Researcher: The target is a glutathione S-transferase family protein: MMLKVYGTSMSRAGRALWAAEELGLKFEHVPVGLDGSTRKPEHLRLNPNGHIPVIDDDGTIVWESMAINLYLAEKYGKAPFWPSSPADRARAYQWSFWGMTETEPHLIAVFRNRMMLPKEQRDEQAATNALESLKAPLKVLDEHLKGRPHLLGPDYTVADLNVASVLLLAPMIGVNLSEVPAAQAWLEKCLARPAAQKIGGYK

The starting design is an 84-residue minibinder: SLKEVLKKYFDEVQAYIIYDDDDGLRALVRVVKDGKSLSAFVGSEDDGTLVFMLRSGKIYYRKVDKKSDFPKAIAEVLEELLNQ

Backbone model:
């Protein structure tokens, strides 16, 4: 049966497209846009929050980008991408939620207040506060990656995919990563992967 | 419009205008030509500089003298980048 991935690649849905590509999955891409279509009844029946990404895996509907990728890794992946031990799986969950709670809100605040909002609606102090708030989590990541090629050790896992898919916004919006060189090098390595590069080919 | 100009250069165009007014332009754009595709965030600076931010984190610039020339300049830069 068919996996469907909903959402334009120019959104958080790129995270799910990346996971599907890393896993070599056959899927249908349904490029629901940023034009209000996620609020229409047909999309709300899949995700009552009216957001993207969403997947439909042969009737299993999942929303939340981190949950989608953990589900795909567990169902379709194998070690090392889907860690084999409960302890390593716990670390994959840990980093995935960390990315969404400790980093993404600040990245979004910078993006909105420097780029997305009309100039008269921007709050530059909010962007400055968000950049300051990013320092501690980026230092945590940087210190952890010293001596580790990837988040869980020698191998690339769904933890790396999930966190890199959140942090890719950082260089895009001009967040300076030069003071966190291990994190910067790790992010560049993740983004250079063939599956990550393929996401630009989707609508 | 930006989308109408881009359609003259590319086989497929998706353009999401965040805003386009006297203070500047912000858009998310995806273009396809000859099977190659490229997505970028496109923004303008006060001095007429267009900024292109790719998913890879690479940033490109194009200086444009008049805002009325932004759509054509955007199309030309995206075509150049698509052919790299």

How does it sit on the target?

Modeller: It has no reliably predicted placement. All structures and binding effects discussed here are computed, not measured.

Researcher: The first trial mutates binder Tyr19 to Trp, in strand 1, and Arg55 to Ser, in a loop. What happens?

Modeller: Neither old residue has assignable contacts. Predicted affinity decreases, leaving the start as the incumbent, our best design so far. The variant's placement is also uncertain, so contacts offer no explanation.

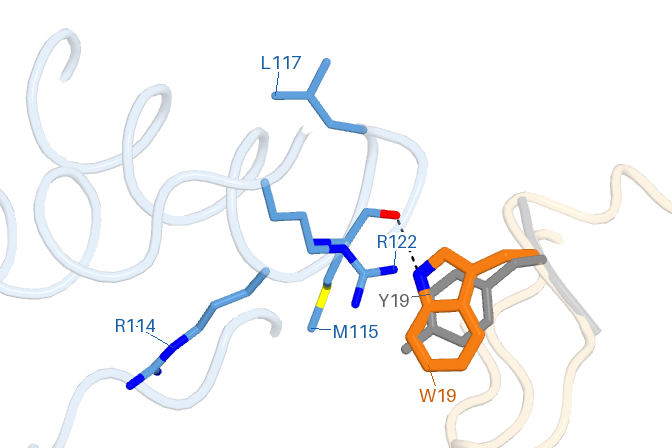
Tyr19 to Trp near target Met115 and Leu117, old binder overlaid on the new pose, with the old side chain gray, the new orange and target residues blue. Throughout, dashed lines are the polar contacts of just the one model drawn; the text counts only contacts that most of the models share.

Researcher: What about Tyr16 to Asp in strand 1, with Met53 to Asn in strand 4?

Modeller: Again, the old contacts are unknown. Predicted affinity increases greatly, making this the incumbent. Asp16 hydrogen-bonds to and rests against target Thr8, while Asn53 meets target Met115. Smaller polar side chains may let the strands settle, though neither mutation can be credited alone.

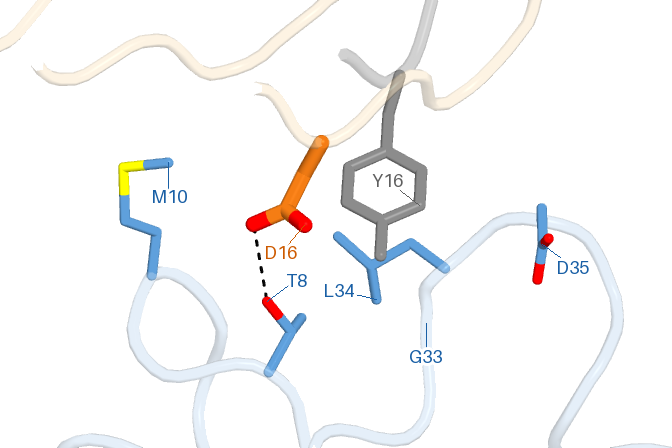
Tyr16 to Asp near target Thr8 and Leu34.

Researcher: And Arg26 to Trp in strand 2, with Asn53 to Phe?

Modeller: Arg26 hydrogen-bonds to the target backbone from Met115 to Leu117, near the similarly charged Arg122; Asn53 touches Met115. The modelled interaction gets much weaker, and no dependable pose remains. Large rings may crowd this patch.

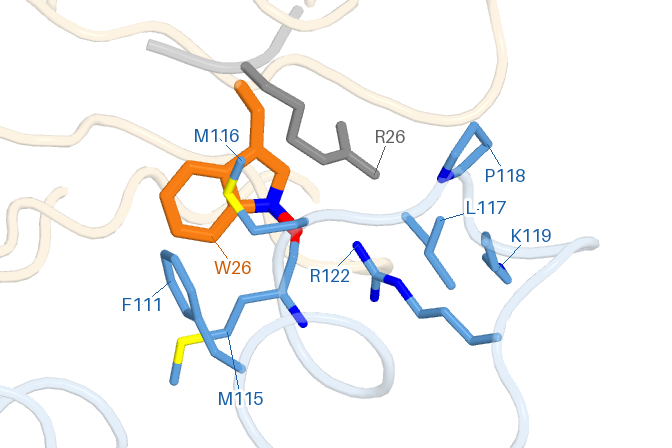
Arg26 to Trp near target Met115, Met116 and Arg122.

Researcher: Next is Asp23 to Thr in a loop, with Tyr61 to Lys in strand 5.

Modeller: Asp23 lies against target Pro118, near Glu120; Tyr61 has no consistent partner. The pair is predicted to stabilize the complex and is carried forward. Thr23 only grazes those target residues, and Lys61 remains unengaged. The pose shifts, bonding binder Gln14 and Asp16 to the target backbone at Ser9 and Leu34 respectively. Relieving repulsion from Glu120 may contribute.

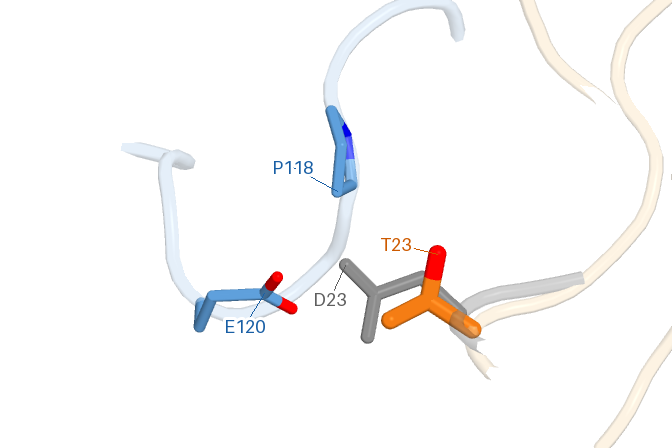
Asp23 to Thr near target Pro118 and Glu120, old binder overlaid on the new pose.

Researcher: What about Arg55 to Asn, with Gly57 to Ile in strand 5?

Modeller: Arg55 hydrogen-bonds to target Gly200's backbone and leans on Tyr202; Gly57 skims target Pro171 and Met172. Predicted affinity decreases sharply, and the placement becomes uncertain. Lost reach at 55 or added bulk at 57 could be responsible.

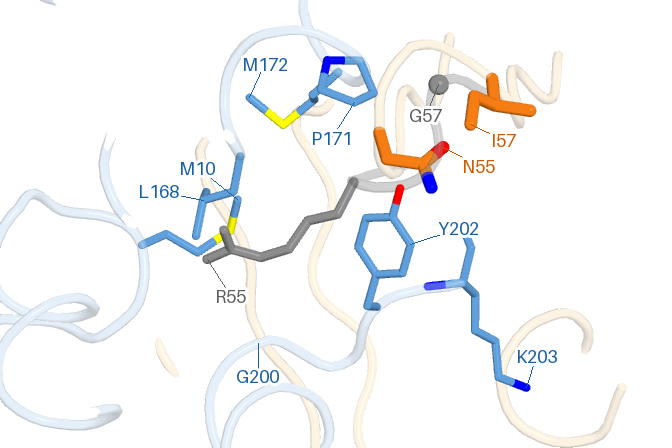
Arg55 to Asn and Gly57 to Ile, overlaid on the earlier pose, near target Met172 and Tyr202.

Researcher: And Ser37 to Asp in strand 3, with Arg55 to Ala?

Modeller: Ser37 hydrogen-bonds to the target backbone at Gln197, Lys198 and Gly201, as Arg55 does at Gly200. These mutations are predicted to destabilize the complex severely. Asp37 disengages, while Ala55 makes only a backbone hydrogen bond with target Met172. Aspartate cannot donate hydrogen bonds to backbone carbonyls, and alanine lacks arginine's reach; either may matter.

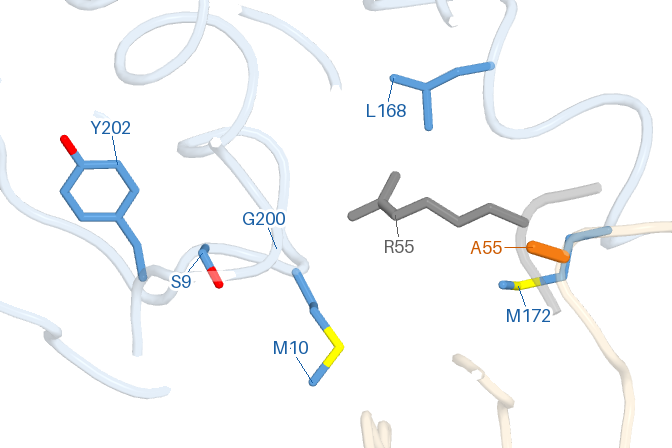
Arg55 to Ala near target Met172, Gly200 and Tyr202.

Researcher: How about Gln14 to Glu in strand 1, with Ser37 to Val?

Modeller: Gln14 hydrogen-bonds to target Thr8 and Ser9 and touches Pro31; Ser37 has those same backbone bonds. The modelled interaction gets stronger, giving a new incumbent. Glu14 keeps the Ser9 bonds, and Val37 nestles against target Lys198, Gly200 and Gly201, although binder Arg55 loses its hold on Gly200. Packing by a branched side chain may suit this helix end.

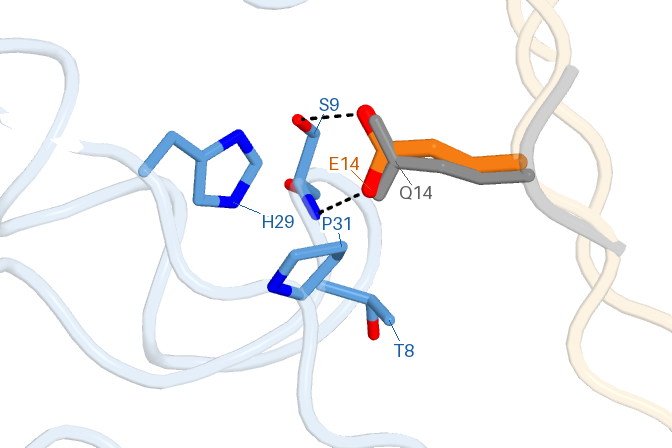
Gln14 to Glu near target Thr8, Ser9 and Pro31.

Researcher: Then Arg30 to Ala in strand 2, with Arg55 to Lys?

Modeller: Arg30 hydrogen-bonds to the target backbone at Lys198 and Ile199; Arg55 now only brushes the surface. Predicted affinity decreases steeply, with no trustworthy pose. Since lysine preserves the charge at 55, losing Arg30's bonds seems the likelier cause.

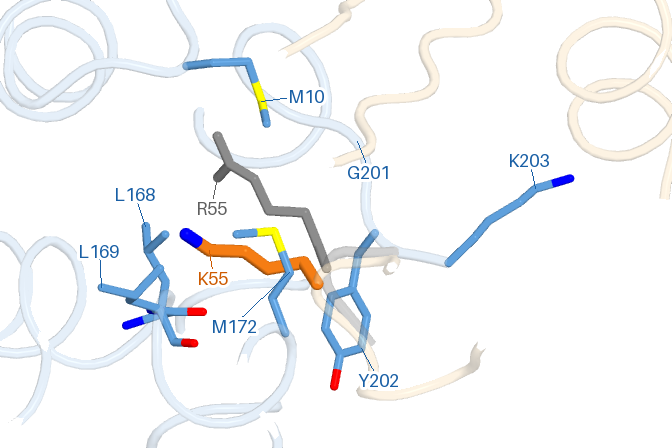
Arg55 to Lys, overlaid on the earlier pose, near target Met10, Met172 and Tyr202.

Researcher: What of Phe41 to Arg in strand 3, with Ser56 to Thr in a loop?

Modeller: Phe41 sits against target Phe111, Met115 and Met172; Ser56 touches target Tyr202 and hydrogen-bonds to Lys203's backbone. The modelled interaction gets far weaker, and the binder cannot be placed reliably. Charge probably suits that hydrophobic patch poorly, and threonine's extra methyl could disturb the loop.

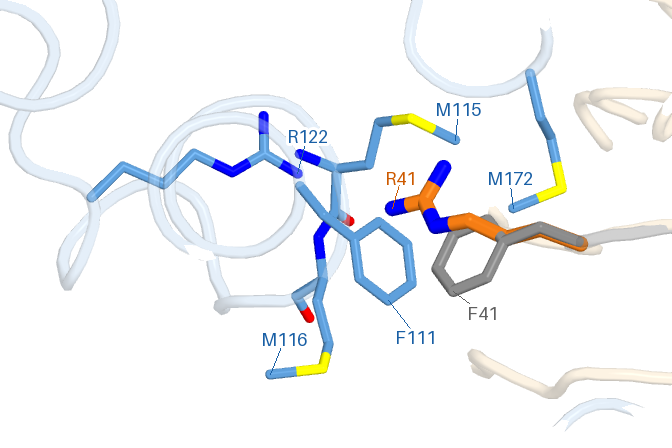
Phe41 to Arg, overlaid on the earlier pose, near target Phe111, Met115 and Met172.

Researcher: And Glu14 to Gln, with Leu54 to Lys in strand 4?

Modeller: Glu14 bonds to target Ser9, and Leu54 rests on target Lys203. Predicted affinity is essentially unchanged, so the incumbent stays. Gln14 bonds to Thr8 and Ser9, while Lys54 scarcely contacts the target. This hints that Val37 mattered more than Glu14 earlier, though the paired mutation leaves doubt.

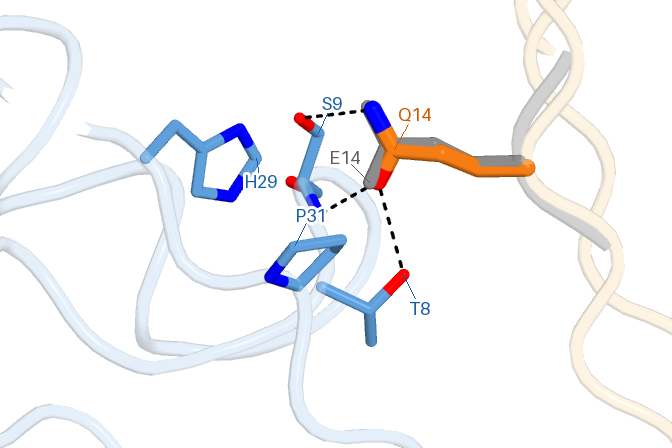
Glu14 to Gln near target Thr8 and Ser9.

Researcher: Next is Leu28 to Tyr in strand 2, with Arg55 to Tyr.

Modeller: Leu28 touches target Met10, and Arg55 makes only glancing contacts. The modelled interaction stays about as strong, and neither mutation is kept. Tyr28 additionally reaches target Leu34 and Phe111; Tyr55 lies against target Met10, Leu168, Met172 and Tyr202. The contacts do not explain why this extra packing brings no gain.

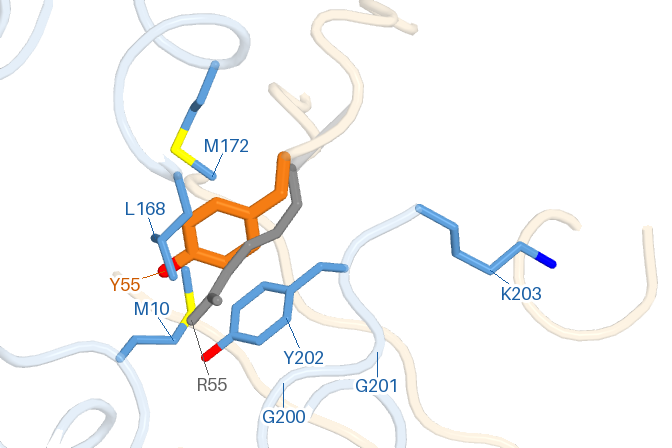
Arg55 to Tyr near target Met10, Leu168, Met172 and Tyr202.

Researcher: What about Arg26 to Phe, with Asn53 to Arg?

Modeller: Arg26 bonds to the backbone of target Met115, a residue Asn53 also touches. The pair is predicted to destabilize the complex greatly. Phe26 meets target Phe111, Met115 and Met116, and Arg53 still touches Met115, but the pose shifts and binder Glu14 loses target Ser9. Bulkier residues at 53 may displace the binder, though the ring at 26 could too.

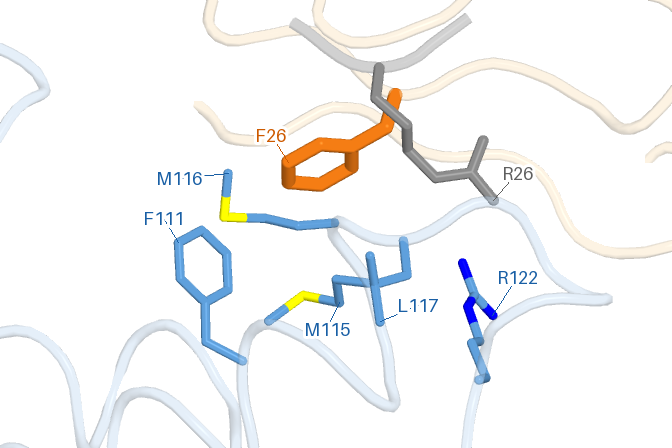
Arg26 to Phe near target Phe111, Met115 and Met116.

Researcher: And Val37 to Thr, with its strand neighbor Leu38 to Ser?

Modeller: Val37 contacts target Lys198, Gly200 and Gly201; Leu38 touches target Lys203. Predicted affinity holds about level, and the incumbent remains. Thr37 keeps the packing and adds a bond to Lys198's backbone, while Ser38 loses contact. Threonine's valine-like shape probably preserves the fit.

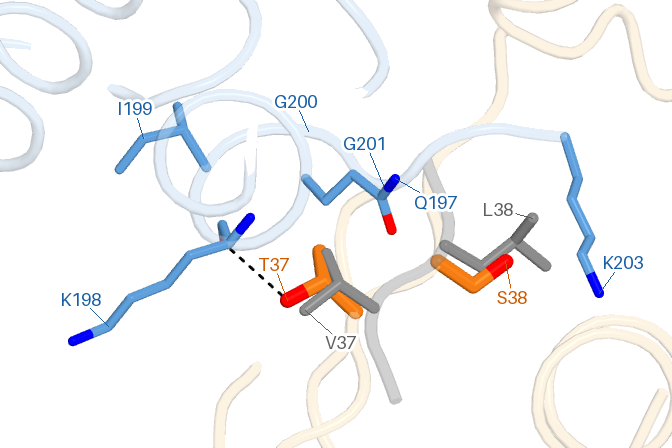
Val37 to Thr and Leu38 to Ser near target Lys198, Gly200 and Lys203.

Researcher: How about Arg26 to His, with Phe41 to Met?

Modeller: Arg26 bonds to target Met115's backbone; Phe41 covers the hydrophobic patch. There is little change in the modelled interaction, so neither is retained. His26 touches Met115, and Met41 contacts target Phe111, Met172 and Ile173. Hydrophobic character at 41 apparently suffices without a ring.

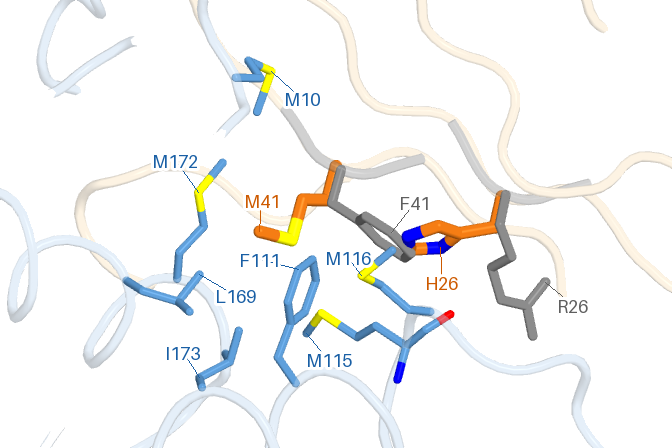
Phe41 to Met and Arg26 to His near target Phe111, Met115 and Met172.

Researcher: And Tyr19 to Asn, with Arg26 to Gln?

Modeller: Tyr19 bonds to target Met116's backbone and lies along Leu117 and Pro118; Arg26 has its Met115 bond. Predicted affinity is about the same, leaving the incumbent in place. Asn19 just grazes Pro118, and Gln26 touches Met116, suggesting the old hydrogen bonds are dispensable.

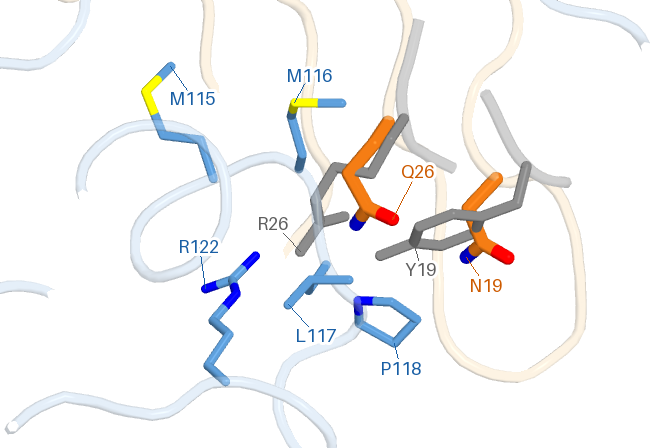
Arg26 to Gln and Tyr19 to Asn near target Met116 and Pro118.

Researcher: Which design ranks best overall?

Modeller: The incumbent, carrying Glu14, Asp16, Thr23, Val37, Asn53 and Lys61. Its interface is confidently modelled, and its predicted affinity is far above the start's.

Its sequence is: SLKEVLKKYFDEVEADIIYDDDTGLRALVRVVKDGKVLSAFVGSEDDGTLVFNLRSGKIYKRKVDKKSDFPKAIAEVLEELLNQ

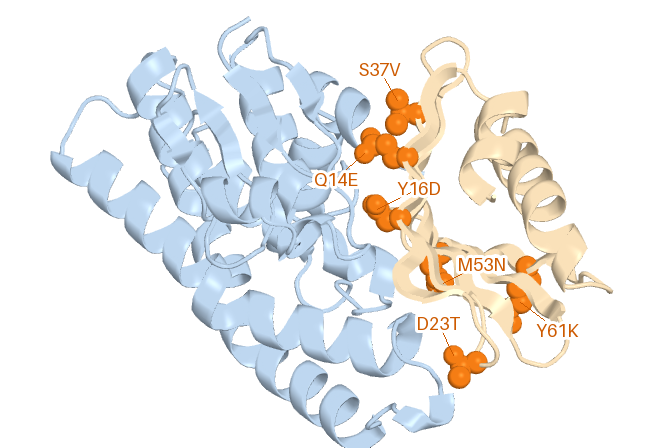
The final complex, target pale blue and binder pale orange, with side chains differing from the start as orange spheres.

Researcher: What does this target want from a binder?

Modeller: Mutations came in pairs, so individual preferences are inferences. The predictions favor small polar residues at binder positions 16 and 53, facing target Thr8 and Met115, and hydrophobic Phe or Met at 41, facing target Phe111 and Met172. Along the target's C-terminal stretch, they favor binder Arg30 and Ser56 for backbone hydrogen bonds, with compact, branched Val or Thr at 37. A neutral residue seems preferable at 23, near target Glu120.

Binder position 14 accepts Glu or Gln, and 26 accepts Arg, His or Gln. The predictions caution against bulk at 53 combined with large rings at 26, Asp at 37, Arg at 41 and shortening Arg30. At 55, tyrosine is tolerated, whereas smaller replacements for arginine appear only in variants with weaker predicted binding. Extra contacts alone do not ensure a stronger modelled interaction.